Substitutions in a nanobody against an archaeal HMA domain

The target is an HMA domain-containing protein from Candidatus Pacearchaeota, possibly just one domain of it.

Target sequence: MEKEINFAIKKGVYCSWCADLMKKTLNQHFALKEIDVDVVKEKVHLITYKRISPKSIILFLKKRGYGLVEEKCISSK

Starting nanobody, numbered sequentially along the chain: QVQLVESGGGLVQAGGSLRLSCAASGSTSSILYEGWYRQAPGKERELVAAINVETGFPYYADSVKGRFTISRDNAKNTVYLQMNSLKPEDTAVYYCAASKYGERRSYWGQGTQVTVSS

Predicted starting complex, target first:
């Protein structure tokens, strides 16, 4: 089951090659269908092939110098 | 604000080794990541290896894992790429790259040619 996960970037992604590094790091360790890193908006959007804990992604990236927080969807009309 | 100077490129036989160096000067205390890209003629530039300066945690492209090692000498502000078991497909211009905390700007060296003959 695909899962959408959104994060805000707090630390570690400031330039395009930093974003490239993050994308490649994530693709090596997680089964991701899509990854979009928006340096300007400071957002990361992931679509996974299977359920992955957002906290496990945050912890994995923290060891590598990235600070992300999960953005939960606000259900509104 | 930061100058990056690569050295150590050259011609080497397949199966051989080279060590690339990238010395950083200028405002180096805020460097966050350093790494190596390579570009072969007619190909897009690709990330080969990178290191987080604070944590020391490395990244390696799948094509070089087990053969290349990135390391940093913090006292010299120098990052190294030890390249072992070189193959002809490793032939490229290798570029050192750096990023600093809070800056969108990337810093790049001029590149050093690595040529691996069969």
């Amino acid at each position: 089951m695909e899962k959408e996960i959104n994060f805000a970037i707090k630390k570690g992604v400031y330039c395009s090659w930093c974003a490239d590094l993050m994308k490649k790091t994530l693709n090596q360790h997680f089964a991701l269908k899509e990854i979009d890193v928006d340096v300007v908006k400071e957002k990361v959007h992931l679509i996974t092939y299977k359920r992955i804990s957002p906290k496990s992604i945050i912890l994995f990236l923290k060891k590598r110098g990235y600070g992300l927080v999960e953005e939960k969807c606000i259900s509104s009309k | 604000q930061v100058q990056l100077v690569e050295s150590g490129g050259g011609l080497v036989q397949a199966g051989g080794s080279l060590r690339l160096s990238c010395a950083a000067s200028g405002s180096t205390s805020s460097i966050l990541y350093e790494g190596w890209y390579r570009q072969a003629p007619g190909k897009e530039r690709e990330l080969v290896a990178a290191i987080n300066v604070e944590t020391g945690f490395p990244y390696y492209a799948d094509s070089v894992k087990g053969r290349f090692t990135i390391s940093r000498d913090n006292a010299k502000n120098t990052v190294y790429l030890q390249m072992n078991s070189l193959k002809p497909e490793d032939t490229a211009v290798y570029y050192c790259a750096a990023s600093k905390y809070g800056e969108r700007r990337s810093y790049w060296g001029q590149g050093t040619q690595v040529t691996v003959s069969s």

All structures and binding effects here were predicted by computer, and none was measured.

The first mutant had leucine in place of Tyr33, alanine in place of Ser99 and arginine in place of Gly102, and its predicted affinity rose above the starting design's. In CDR1, Leu33 gave up the tyrosine's hydrogen bond to the backbone of target Gly12 and its contact with target Tyr66, but stayed against target Trp17, Cys18 and Leu21, a greasy helical patch that suits leucine. In CDR3, Ala99 still met target Trp17, while Arg102 lay against target Tyr14, which glycine had only grazed. Any of these could have helped. This mutant became the parent, the base for further substitutions until something beat it.

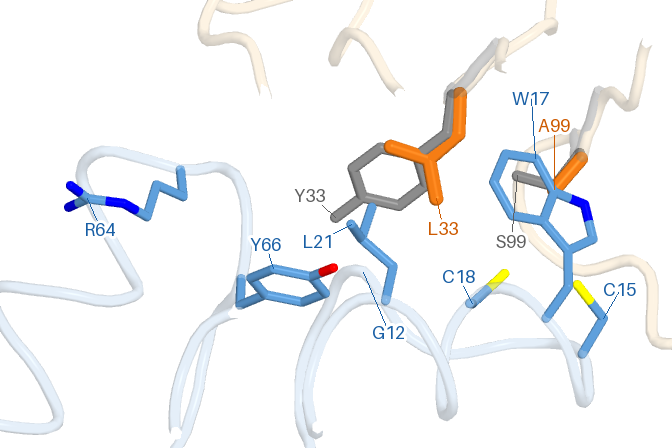
Leucine in place of Tyr33 and alanine in place of Ser99 near target Trp17, Cys18 and Leu21, with old side chains gray, new ones orange and target residues blue. Each close-up shows one of several predicted models, with close polar atoms joined by dashes; only those that persist from model to model count as bonds in the text.

For leucine in place of Phe57, isoleucine in place of Arg104 and serine in place of Arg105, the model expected binding to fall sharply. Leu57 in CDR2 still reached target Arg64 and added Lys63, and the two CDR3 positions stayed marginal. Elsewhere, binder Leu47 picked up target Trp17, but binder Leu32 and Tyr101 both lost their hold on target Tyr14. Loosening around that loop residue may have been the cost.

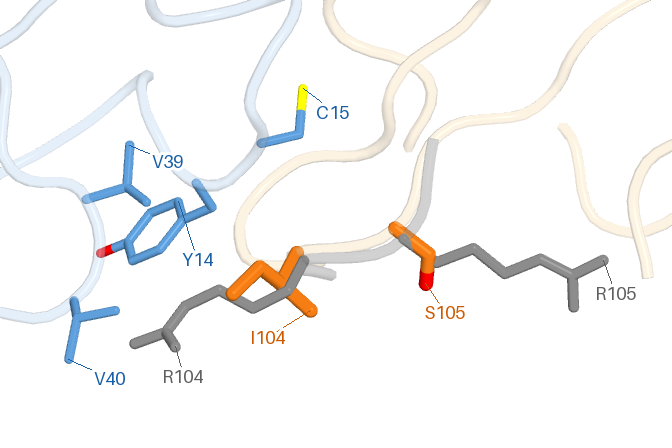
Isoleucine in place of Arg104 and serine in place of Arg105, with target Tyr14, Cys15, Val39 and Val40.

Per the model, phenylalanine in place of Leu33, valine in place of Phe57 and threonine in place of Ser106 probably impaired recognition of the target. Phe33 traded target Cys18 for Tyr66, and Thr106 in CDR3 settled against target Trp17. Val57 only brushed target Arg64, so it may have been too short to replace a ring lying along that arginine.

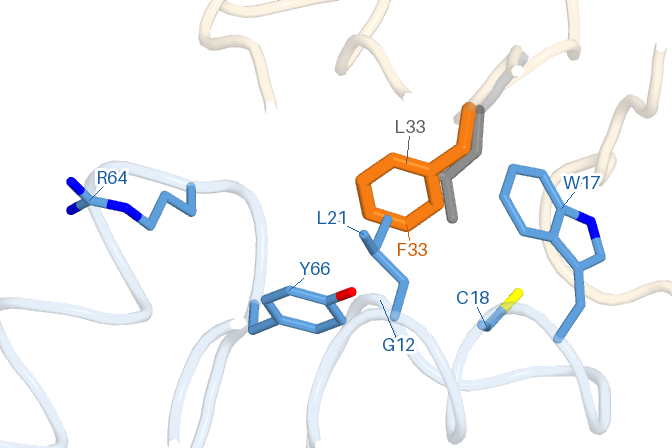
Phenylalanine in place of Leu33, with target Trp17, Cys18, Leu21 and Tyr66.

The mutant with lysine in place of Gly35 and arginine in place of Lys100 was predicted to be strongly affinity-lowering. It could not be placed reliably on the target, so its contacts are unknown. In the parent, Gly35 of CDR1 sat at the edge of target Trp17, where a long, charged side chain would plausibly be hard to fit.

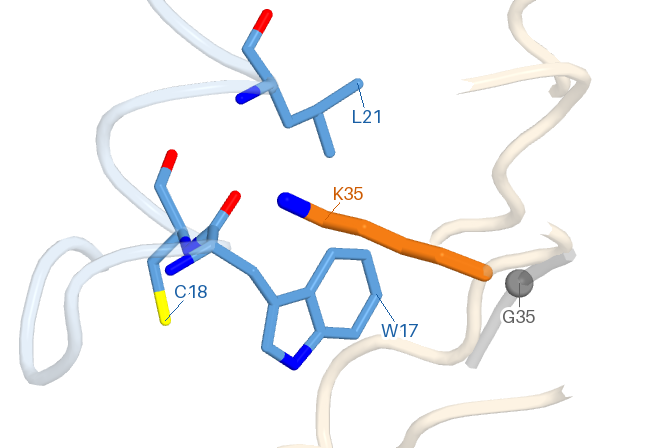
Lysine in place of Gly35, laid onto the parent's pose beside target Trp17, Cys18 and Leu21.

With tyrosine in place of Glu103 and glycine in place of Arg104, predicted affinity sank below the parent's. Both CDR3 positions had only skimmed target Tyr14 and Cys15, and both remained peripheral, with Gly104 no longer near target Val39 and Val40. Such faint contacts hardly explain the drop.

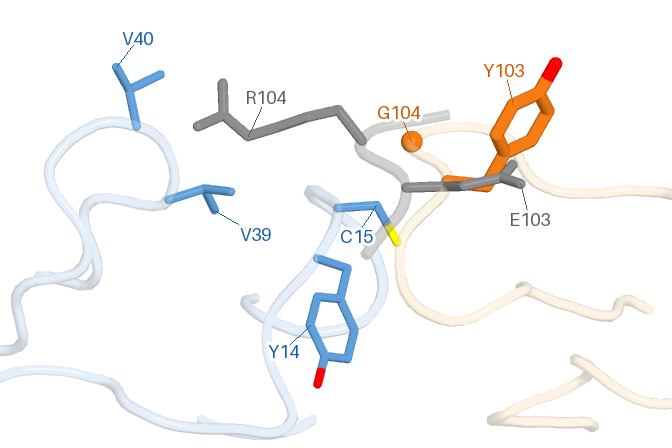
Tyrosine in place of Glu103 and glycine in place of Arg104, with target Tyr14, Cys15, Val39 and Val40.

For tyrosine in place of Phe57 and methionine in place of Arg102, the model expected binding to hold. Tyr57 kept a ring against target Arg64 and added a hydrogen bond to it, while Met102 lay against target Tyr14 as arginine had. The charge at binder position 102 therefore looked dispensable. With no clear gain, the parent stayed.

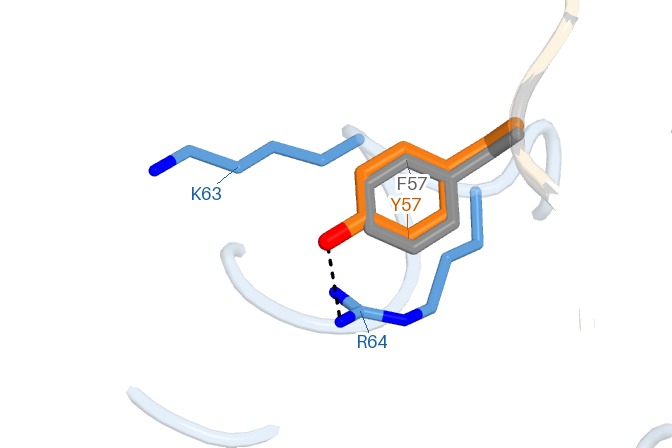
Tyrosine in place of Phe57, with target Lys63 and Arg64.

Serine in place of Asn52 and tryptophan in place of Ser106 probably impaired recognition severely, according to the model. Asn52 in CDR2 had donated a hydrogen bond to the backbone of target Arg64, and the shorter serine lost it. Trp106 made contact with target Trp17, but binder Leu32 came away from target Gly12, hinting that the added bulk shifted the fit.

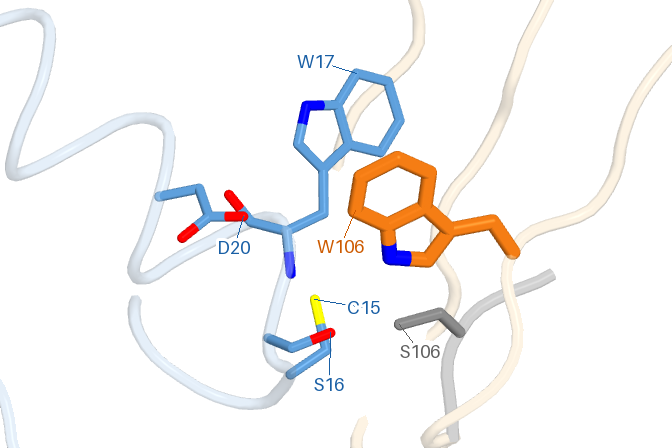
Tryptophan in place of Ser106, with target Cys15, Ser16, Trp17 and Asp20.

Methionine in place of Ala50 and asparagine in place of Phe57 were scored as strongly affinity-lowering in the prediction, and no trustworthy complex emerged. Ala50 in CDR2 had sat directly against target Leu21, perhaps leaving no room for methionine. Asparagine also removed the ring beside target Arg64, so either could have been responsible.

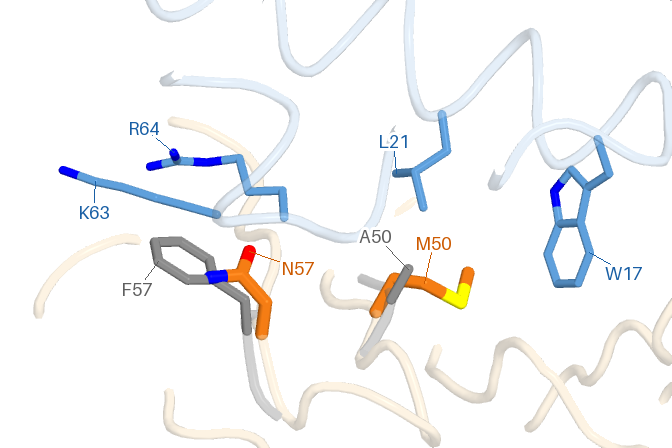
Methionine in place of Ala50 and asparagine in place of Phe57, with target Trp17, Leu21, Lys63 and Arg64.

With glycine in place of Ala99, proline in place of Lys100 and isoleucine in place of Tyr101, modelled affinity dropped below the parent's. Gly99 lacked the methyl group that had met target Trp17, Pro100 made no lasting contact, and Ile101 only grazed target Tyr14. Binder Arg104 moved against that tyrosine, apparently without making up for the thinner CDR3 surface.

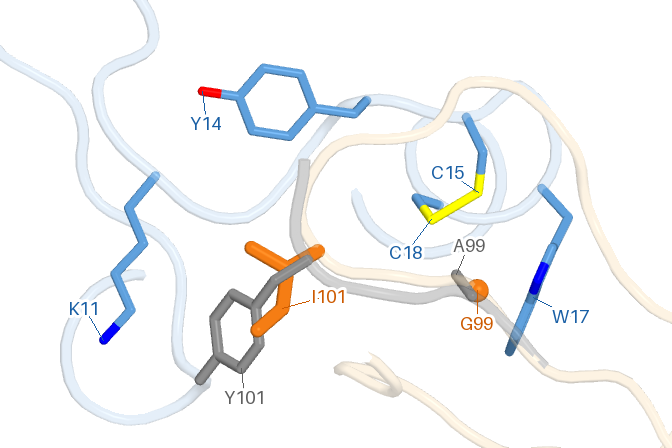
Glycine in place of Ala99 and isoleucine in place of Tyr101, with target Tyr14, Cys15, Trp17 and Cys18.

For proline in place of Glu103 and aspartate in place of Arg104, the model expected a steep fall in binding. Pro103 drifted out of contact and Asp104 lay against target Cys15. Binder Tyr37 gained a hydrogen bond to target Trp17, while binder Leu32 lost target Gly12. A stiffened backbone or the reversed charge might have reshaped CDR3.

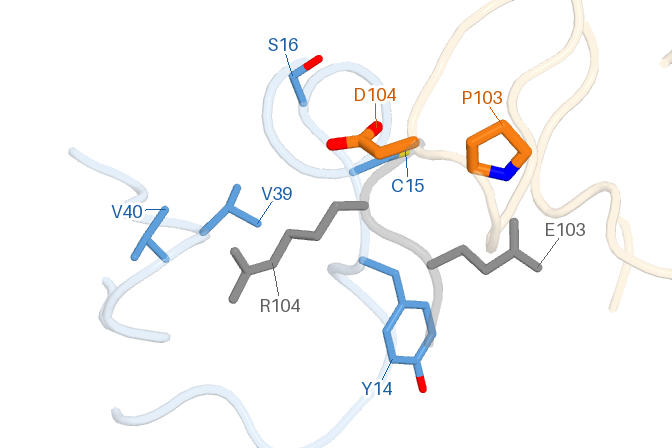
Proline in place of Glu103 and aspartate in place of Arg104, with target Tyr14, Cys15 and Val40.

Per the model, leucine in place of Gly35 and leucine in place of Arg105 probably weakened recognition. Neither leucine kept a stable contact, and binder Leu33 and Ala99 both lost target Trp17. A side chain at position 35 may have pushed that tryptophan away from its partners.

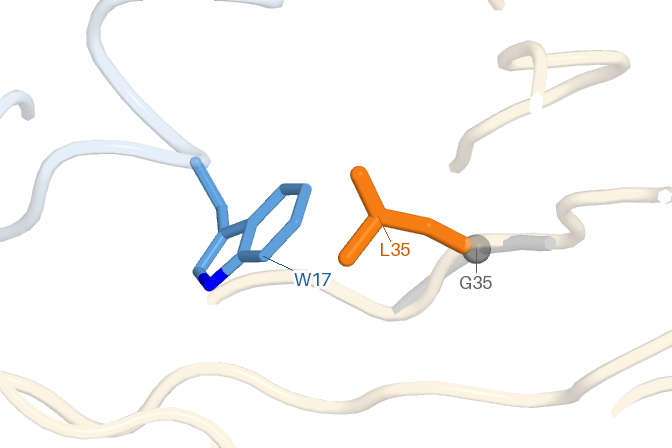
Leucine in place of Gly35, with target Trp17.

The mutant with serine in place of Gly35, aspartate in place of Thr55 and tryptophan in place of Lys100 was predicted to lower affinity greatly. Its position on the target was too uncertain to read. Thr55 in CDR2 had been near target Lys63 and Arg64, so an acid might seem a natural match, but the accompanying substitutions obscured its effect.

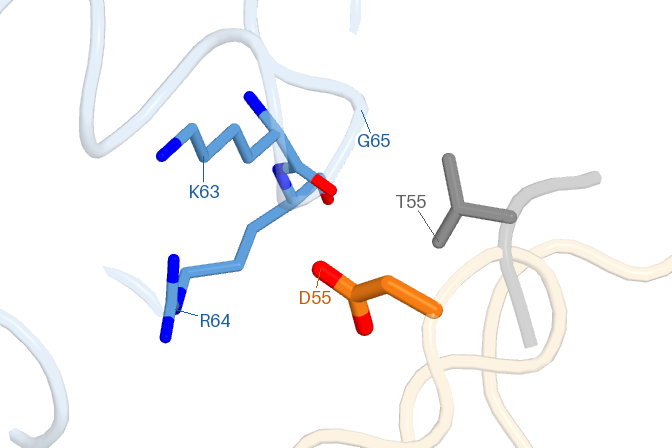
Aspartate in place of Thr55, with target Lys63, Arg64 and Gly65.

With leucine in place of Arg102, tryptophan in place of Arg104 and isoleucine in place of Ser106, predicted affinity sank far below the parent's. Trp104 spread across target Tyr14, Cys15 and Val39, Ile106 met target Trp17, and binder Tyr37 hydrogen-bonded to Trp17 too. However, Leu102 slipped back from target Tyr14 and binder Leu32 left target Gly12. The extra hydrophobic surface may have come at the expense of the original fit.

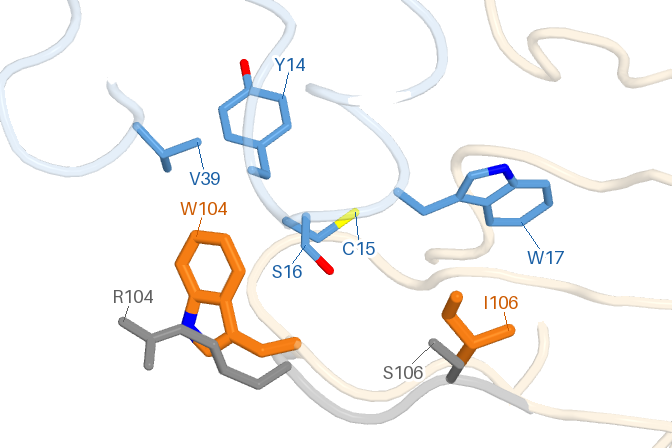
Tryptophan in place of Arg104 and isoleucine in place of Ser106 near target Tyr14, Cys15, Trp17 and Val39, with the parent laid onto the mutant's pose.

For phenylalanine in place of Leu33, phenylalanine in place of Tyr59 and tryptophan in place of Arg104, the model expected binding to fall a long way. Phe33 again lost target Cys18, while reaching Gly12 and Tyr66. Phe59 in CDR2 kept the tyrosine's contacts along the target helix, and Trp104 met target Tyr14 and Val39. The contacts offered no clear reason for so large a loss.

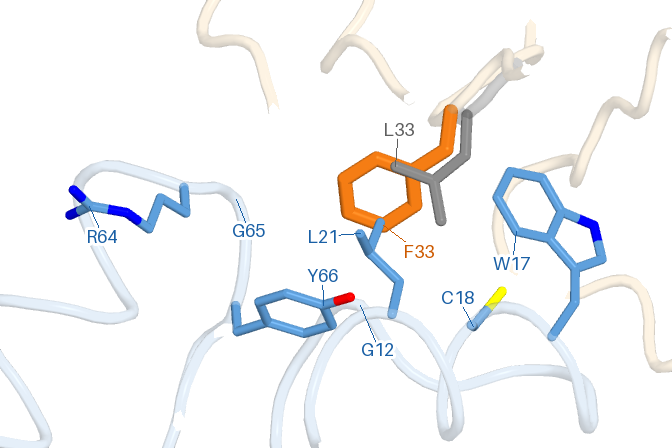
Phenylalanine in place of Leu33, with target Gly12, Trp17, Cys18, Leu21 and Tyr66.

In the model, phenylalanine in place of Tyr101 and tyrosine in place of Arg104 probably damaged recognition badly. Phe101 still lay against target Tyr14, and Tyr104 stayed on the fringe. The contacts explained little, though every mutant that replaced Arg104 had fared worse.

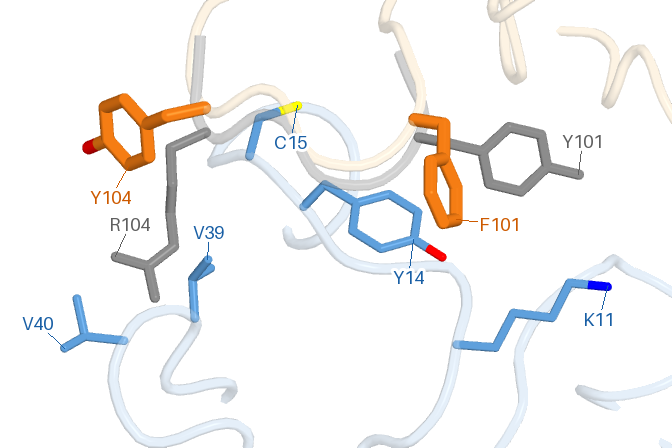
Phenylalanine in place of Tyr101 and tyrosine in place of Arg104, with target Tyr14, Cys15, Val39 and Val40.

Tyrosine in place of Gly35, tryptophan in place of Phe57 and phenylalanine in place of Glu103 were predicted to be affinity-lowering. Trp57 covered target Lys63 and Arg64, and Phe103 stayed peripheral. Tyr35 reached target Trp17, but binder Leu33 and Ala99 lost it, just as with leucine at 35. That repetition suggested the glycine left space the interface needed.

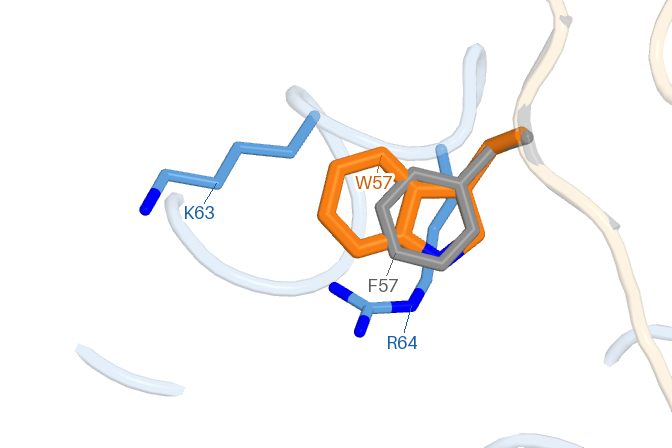
Tryptophan in place of Phe57, with target Lys63 and Arg64.

With glutamate in place of Leu32, valine in place of Thr55 and glutamate in place of Lys100, predicted affinity rose above the parent's. Glu32 in CDR1 hydrogen-bonded to target Tyr14, where leucine had offered only nonpolar contact. Val55 settled against target Arg64, while Glu100 stayed marginal. Binder Ala99 and Arg104 both closed in on target Tyr14, and Arg104 formed a salt bridge with Glu42 on a target strand. These gains seemingly outweighed the loss of binder Asn52's hydrogen bond, although no single substitution could be credited. This became the new parent.

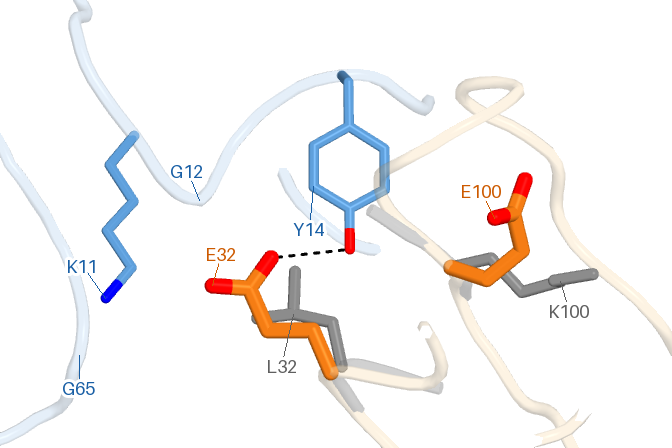
Glutamate in place of Leu32 and glutamate in place of Lys100, with target Lys11, Gly12 and Tyr14.

For tyrosine in place of Glu34 and glutamate in place of Pro58, the model expected binding to rise. Tyr34 in CDR1 only brushed target Trp17, as glutamate had, and position 58 in CDR2 remained out of contact, so the effect was probably indirect. Binder Phe57 gained target Thr25, binder Ser106 met target Cys15, and the backbone of binder Ala98 hydrogen-bonded to target Trp17. The salt bridge from binder Glu54 to target Lys11 was lost. Both substitutions were carried into the new parent.

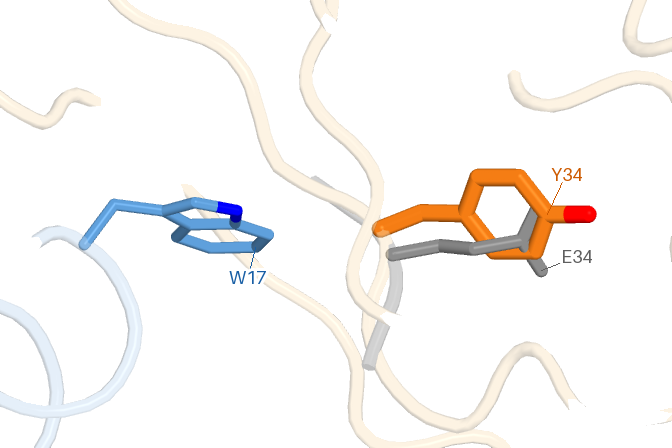
Tyrosine in place of Glu34, with target Trp17.

Per the model, leucine in place of Phe57 and asparagine in place of Tyr59 probably impaired recognition severely, and no dependable binding position was found. In the parent, Phe57 had bridged target Thr25 and Arg64, and Tyr59 had lain along target Leu21, Lys24, Thr25 and Gln28. Removing both rings likely stripped much of CDR2's hold on the helices, and the parent was kept.

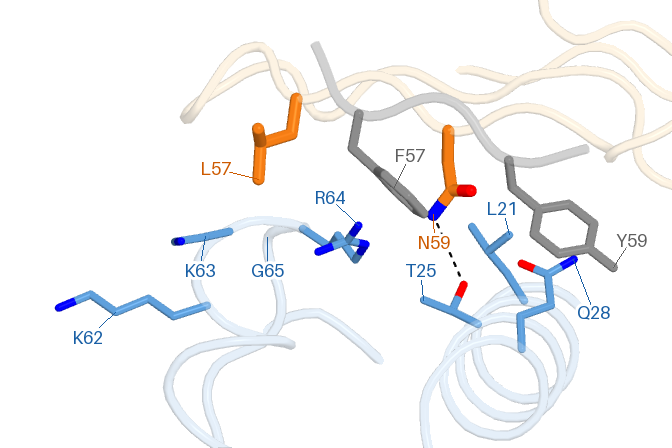
Leucine in place of Phe57 and asparagine in place of Tyr59, with target Leu21, Thr25, Gln28 and Arg64.

The best design overall was therefore that parent, carrying Glu32, Leu33, Tyr34, Val55, Glu58, Ala99, Glu100 and Arg102. It was predicted to bind far better than the starting nanobody, with a confidently modelled interface.

Final sequence: QVQLVESGGGLVQAGGSLRLSCAASGSTSSIELYGWYRQAPGKERELVAAINVEVGFEYYADSVKGRFTISRDNAKNTVYLQMNSLKPEDTAVYYCAAAEYRERRSYWGQGTQVTVSS

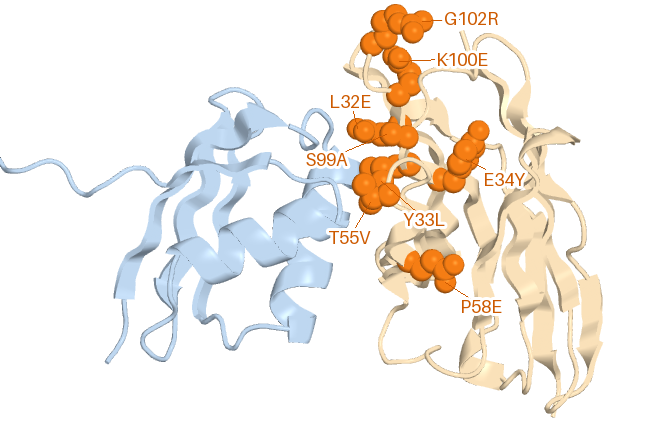
The final complex, with the target pale blue, the binder pale orange and side chains that differ from the start shown as orange spheres.

The predictions favored a close fit around target Trp17 and Leu21. On the binder, that meant leucine at 33, small alanines at 50, 97 and 99, and framework Tyr37, Leu47 and Trp108, with Tyr37 also hydrogen-bonding to target Asp20. Farther along the helices, they favored aromatic rings at binder 57 and 59, valine at 55 against target Arg64, and hydrogen bonds from binder Tyr60's backbone and Asp62 to target Gln28. Target Tyr14 was best served by a hydrogen-bond acceptor at binder 32, tyrosine at 101 and arginine at 104, which also paired with target Glu42.

They disfavored any side chain tried at binder Gly35, non-aromatic residues at 57, larger residues at 106 and every replacement of Arg104. Those substitutions always came with others, so these are trends rather than isolated effects. Adding bulky hydrophobic side chains often created contacts yet lowered predicted binding, so the safer course was to preserve the fit around the target's Trp17 and Tyr14.